Mutating a minibinder against bacterial acylphosphatase

The target is a bacterial acylphosphatase, with this sequence: MSETRYFRVSGTVQGVGFRVATQQTARRLSLAGWVRNRADGDVELVAAGKPRALDELTDWLHAGPAAARVTHVAVETGAPASSPDLADPFAVI

The starting design is a minibinder of 67 residues: SSAEYYLERIERFFELFKKEMVRQFKEGVDPAEFKGYVDDFLDDINQNFHYALEAYRRELEELEENQ

All structures and binding effects described here are computed predictions, and none has been measured.

Step 1 makes the mutation D40->L in the binder's second helix, and predicted affinity decreases sharply. The aspartate lies against target G17 and V20 and forms a salt bridge with target R19. Leucine is of similar size but has no charge to offer the arginine. Losing that pairing is a plausible cause, though the mutant cannot be placed reliably enough to inspect its contacts. The starting sequence remains the working design.

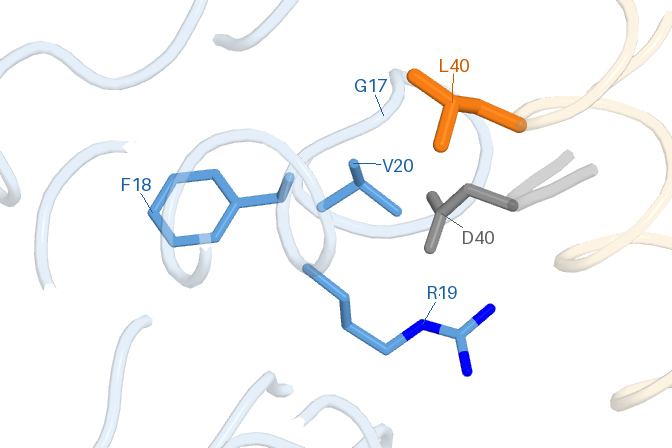
Binder mutation D40->L beside target G17, F18, R19 and V20, with the old side chain in gray, the new one in orange and target residues in blue. In every panel, a dashed line is a polar contact in that particular model; the text goes by what most predictions agree on, which may be fewer bonds.

Step 2 tries Y5->W in the binder's first helix. Predicted binding is improved. The tyrosine only grazes the target's D40, while tryptophan brushes both that residue and target A39. The larger ring may cover a little more of this loop, although such light contacts hardly explain the gain. W5 joins the working design.

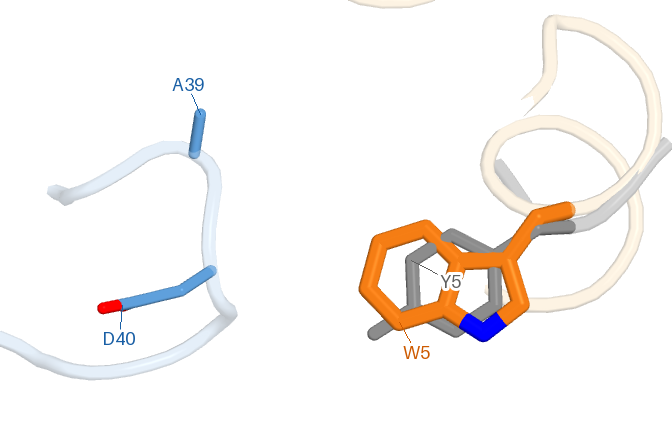
Binder mutation Y5->W near target A39 and D40.

In step 3, E20->K in the first helix greatly reduces predicted binding. The glutamate rests against target A67, whereas the lysine finds no lasting partner, and binder L16 loses its contact with target V16 as well. No salt bridge to the target is broken, so the charge reversal may act indirectly, by changing how this part of the helix sits. The working design keeps E20.

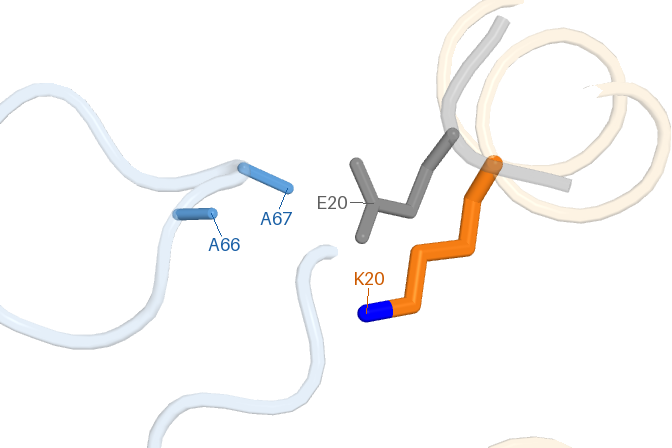
Binder mutation E20->K with target A66 and A67.

Step 4 adds a hydroxyl to the second helix with F41->Y, and predicted affinity decreases steeply. Phenylalanine sits against target G15, but tyrosine scarcely reaches it. Nearby, binder Y37 trades target V16 for V20, and binder D40 makes further contact with target R19. The hydroxyl is probably hard to accommodate so close to the target's loop, and the new contacts do not compensate. F41 stays.

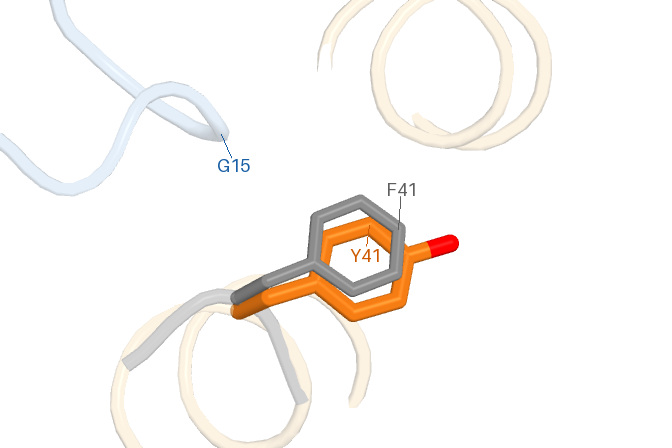
Binder mutation F41->Y next to target G15.

With Y51->W in the second helix, step 5 increases predicted affinity. The tyrosine already covers target R38 and A39, and tryptophan extends that coverage to target N37. Binder W5 also settles against target D40. A broader aromatic face seems to suit this spot, where a target strand runs into a loop. The working design now carries W5 and W51.

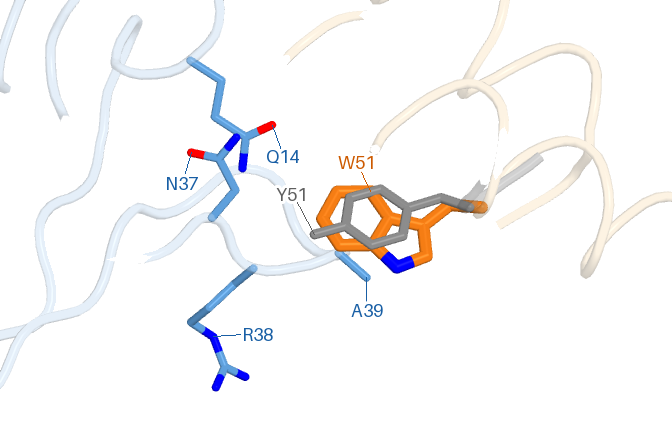
Binder mutation Y51->W with target Q14, N37, R38 and A39.

Step 6 pairs Q24->M in the binder's first helix with D40->E in its second. Predicted binding is essentially unchanged. Binder position 24 has no consistent contact with the target in either form. Glutamate at 40, one carbon longer than aspartate, keeps the salt bridge to target R19, lies along G17, R19 and V20, and hydrogen bonds to the backbone of F18, R19 and V20. Meanwhile, binder F41 loses its contact with target G15, which may offset those additions. Neither mutation is carried forward from this step.

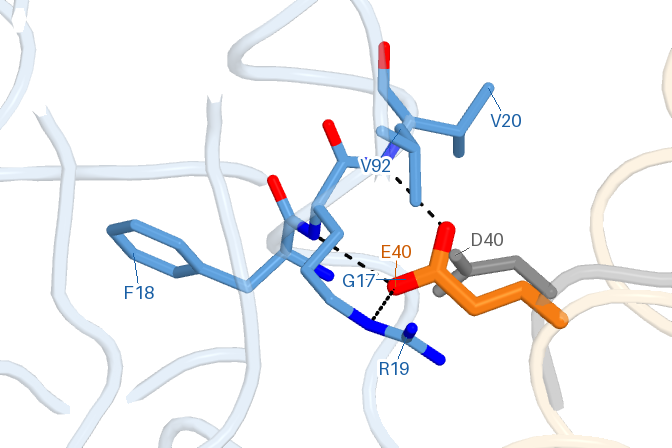
Binder mutation D40->E with target G17, F18, R19 and V20.

Step 7 combines F13->Q in the first helix with D40->W in the second, and predicted binding is much reduced. In the working design, F13 lies over target Q14 and G15, while the aspartate pairs with target R19. The double mutant gives up both that aromatic surface and that charge, and its position on the target is uncertain. The two effects cannot be separated here, and both mutations are discarded.

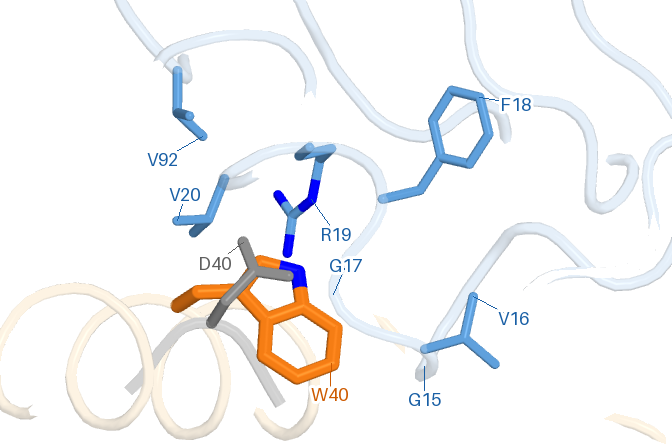
Binder mutation D40->W beside the target stretch from G15 to V20.

Step 8 introduces R9->Y in the first helix, with a large decrease in predicted affinity. The arginine hydrogen bonds to the backbone of target A39 and D40, a job that suits a long, flexible side chain tipped with several donors. A rigid tyrosine probably cannot reproduce this, although there is no dependable model of the mutant complex to confirm it. R9 is retained.

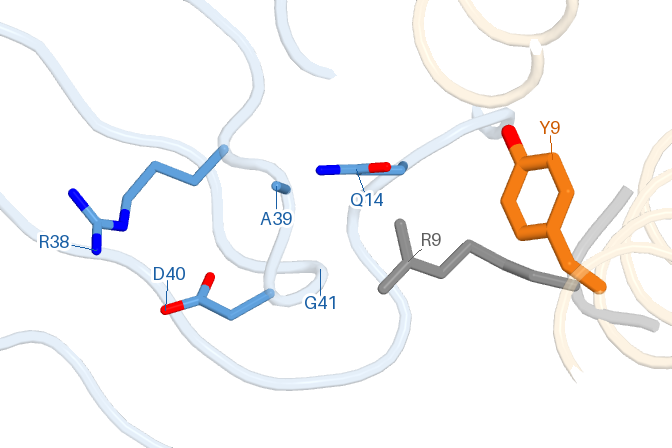
Binder mutation R9->Y near target Q14, R38, A39, D40 and G41.

In step 9, M21->A in the first helix leaves predicted binding about the same. Neither side chain makes a persistent contact with the target, which fits the lack of effect. Binder D40 picks up a contact with target G17, to no evident benefit. The working design keeps its methionine.

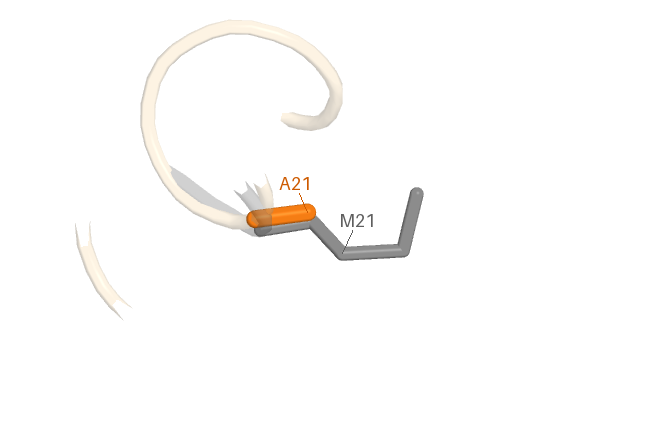
Binder mutation M21->A, with no target residue close enough to be drawn.

Step 10 changes both helices, with E20->K and Y37->W. Predicted affinity decreases. Binder E20 normally meets target A67, and Y37 leans on target V16 and G17, but neither replacement holds a contact. Binder F41 also slips off target G15, while binder D40 gains a hydrogen bond to the G17 backbone. The lost packing probably outweighs that bond. Since lysine is unfavorable by itself, the decrease cannot be pinned on tryptophan. Both are dropped.

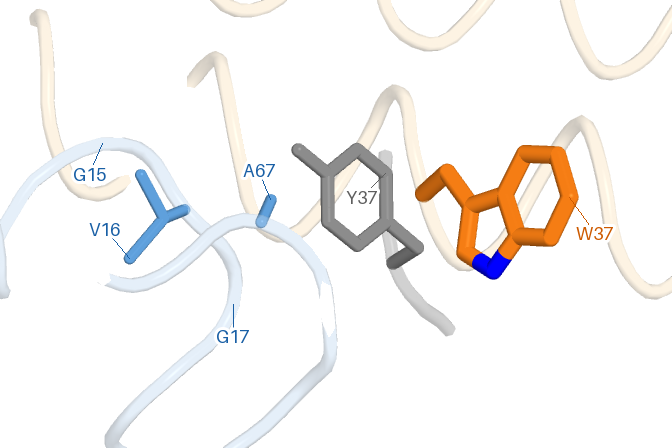
Binder mutation Y37->W with target G15, V16, G17 and A67.

Step 11 makes D44->L in the second helix, and predicted binding is severely reduced. This aspartate ties several parts of the target together: it touches G15 and hydrogen bonds to its backbone, forms a salt bridge with R19, and hydrogen bonds to N37. A leucine side chain can make none of those polar interactions, which may be why no convincing bound arrangement emerges. D44 remains.

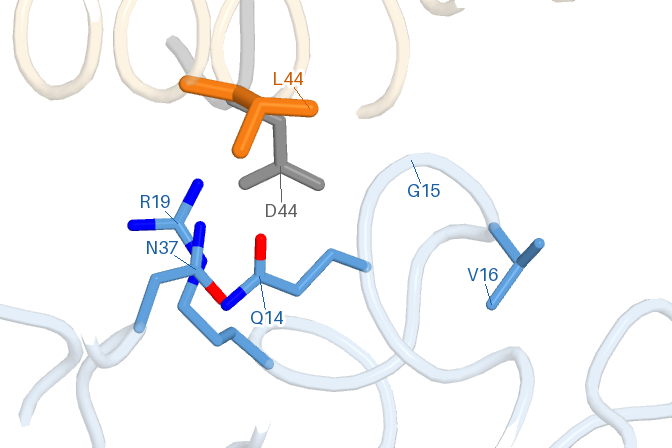
Binder mutation D44->L among target Q14, G15, V16, R19 and N37.

Step 12 makes G36->L and D40->E, a turn apart on the second helix, and predicted affinity increases. Glycine hardly reaches target V20, whereas leucine brings a nonpolar side chain up against it. E40 again hydrogen bonds to the backbone of target F18, R19 and V20 while keeping the salt bridge. Binder L16 gains a contact with target T12, and binder F41 loses its contact with G15.

Those backbone groups lie at the start of a target helix, where exposed NH groups typically welcome a carboxylate. Yet the same glutamate brought no net gain alongside M24 in step 6. That points to the leucine, or to the two acting together, but L36 has not been tested alone. Both enter the working design, alongside W5 and W51.

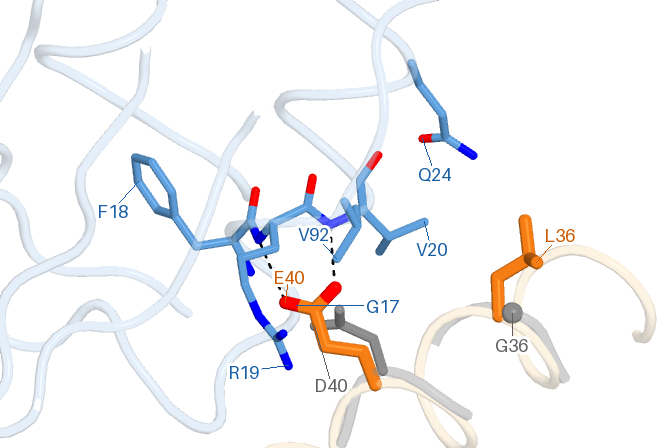
Binder mutations G36->L and D40->E with target G17, F18, R19, V20 and Q24.

In step 13, E20->K comes with Y37->L, and predicted binding is reduced. The lysine only skims target V16 and A67, and the leucine fails to keep the tyrosine's contacts with target V16 and G17. Both a larger and a smaller side chain have now lost that packing, suggesting that tyrosine fits well, though each came with K20. The working design is left as it is.

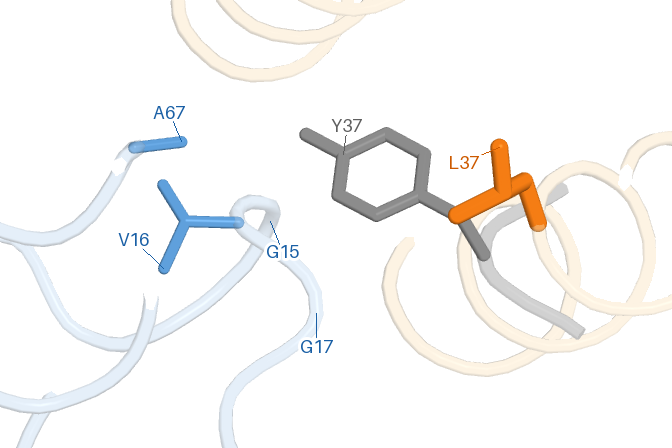
Binder mutation Y37->L with target G15, V16, G17 and A67.

Step 14 tests F13->Q alone. Predicted affinity decreases by a wide margin. Glutamine still lies against target Q14 and G15, and binder F41 even regains its contact with G15, so the pattern of contacts does not explain the loss. A flat, nonpolar ring may cover this loop, or support the binder's own fold, better than a flexible amide does. F13 stays.

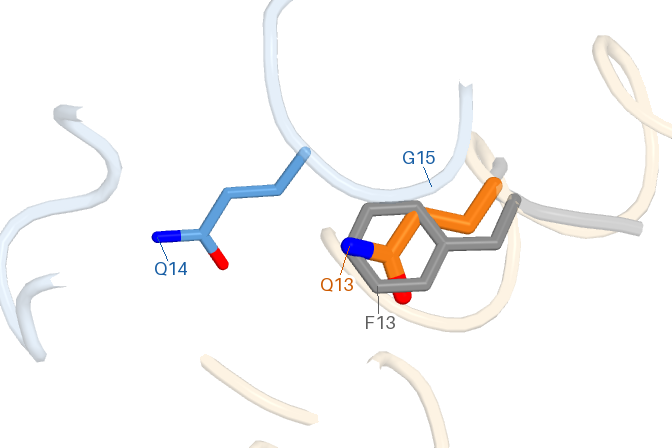
Binder mutation F13->Q beside target Q14 and G15.

Step 15 removes a charge from the second helix with D43->Q, which reduces predicted binding. The aspartate's salt bridge with target R19 gives way to a glancing contact, and binder R9 loses its hydrogen bond to the backbone of target D40. Although binder E40 and D44 also pair with R19, the acid at 43 appears to make its own contribution. The mutation is set aside.

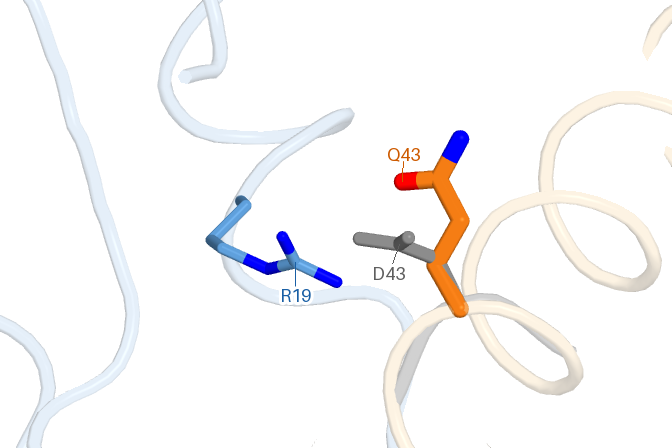
Binder mutation D43->Q next to target R19.

With W51->I in step 16, predicted affinity decreases substantially. Tryptophan spans target N37, R38 and A39, but isoleucine reaches only A39. On the other helix, binder W5 comes away from target D40, and binder R9 loses its hydrogen bond to the A39 backbone. This large loss suggests that the ring helps seat both helices against the loop. W51 is kept.

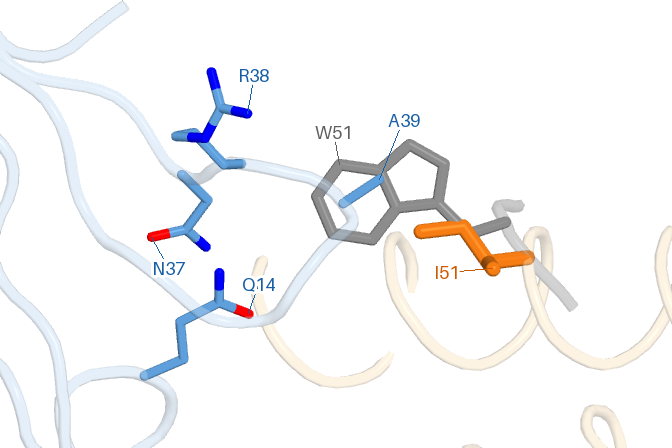
Binder mutation W51->I with target Q14, N37, R38 and A39.

Step 17 tries D44->A, and predicted binding is reduced. Alanine stays faintly in touch with target G15, R19 and N37 but forms none of the aspartate's polar bonds. Binder E40 shifts a hydrogen bond from the backbone of target V20 to G17, binder R9 loses its bond to target D40, and binder L16 leaves target T12. With leucine also unfavorable here, the missing carboxylate is the likely common cause. The working design retains D44.

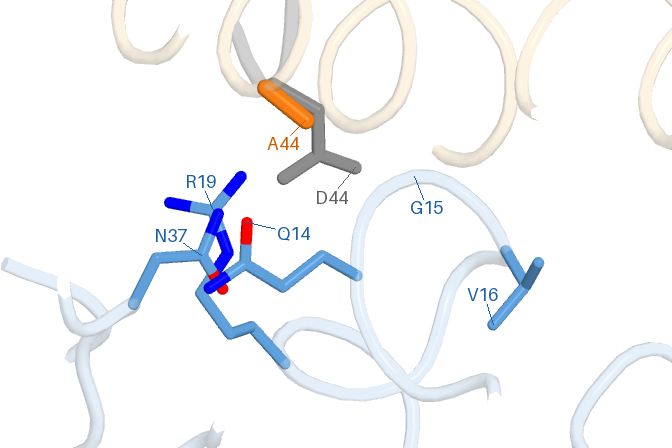
Binder mutation D44->A among target Q14, G15, V16, R19 and N37.

Step 18 places E20->P in the first helix, and predicted affinity decreases. Proline preserves the contact with target A67, but binder Y37 moves from target V16 to V20. Proline lacks the backbone NH that a helix needs for regular hydrogen bonding, so local distortion is a reasonable explanation. E20 stays.

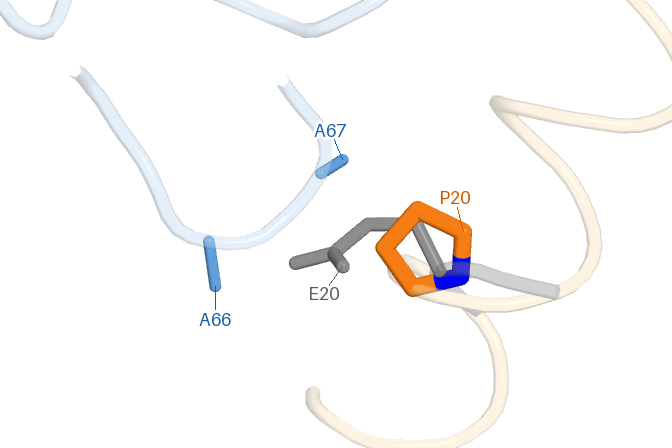
Binder mutation E20->P with target A66 and A67.

The best design is the one from step 12, carrying Y5->W, G36->L, D40->E and Y51->W. Its predicted binding is greatly improved over the start, and its interface is modelled with confidence.

Its sequence is: SSAEWYLERIERFFELFKKEMVRQFKEGVDPAEFKLYVDEFLDDINQNFHWALEAYRRELEELEENQ

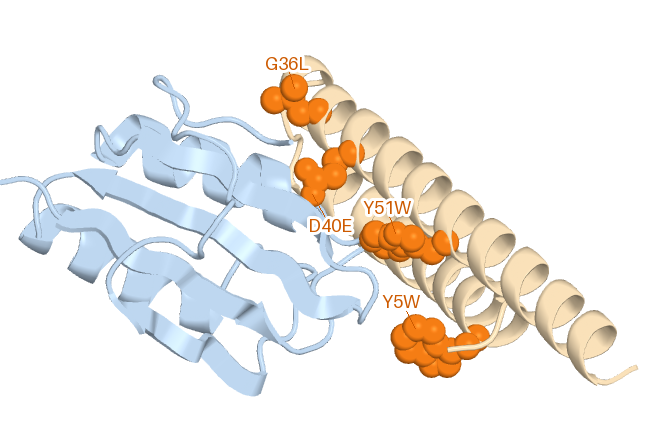
The whole final complex, with the target in pale blue, the binder in pale orange and the side chains that differ from the start as orange spheres.

The predictions favor a binder that surrounds target R19 with acidic side chains, here at positions 40, 43 and 44. Aspartate at 44 also links target G15 and N37. Either acid is tolerated at 40, with glutamate reaching the backbone of target F18 to V20, and the preferred combination adds leucine at 36 against target V20.

Around that charged center, they favor well-fitted rings: phenylalanine at 13 over target Q14 and G15, tryptophan at 51 across target N37 to A39, and tryptophan at 5 beside target D40. Arginine at 9 supplies hydrogen bonds to the backbone of target A39 and D40. Glutamate is the best residue tried at 20, next to target A67. Tyrosine at 37, on target V16 and G17, also looks worth keeping, though that evidence comes only from paired mutations.

The changes to avoid, according to these predictions, are uncharged replacements for the acids facing target R19, glutamine at binder position 13, isoleucine at 51, tyrosine at 9 or 41, and lysine or proline at 20. Added nonpolar bulk is favored where it extends an existing contact, and disfavored where it replaces a salt bridge or a hydrogen bond to the target's backbone.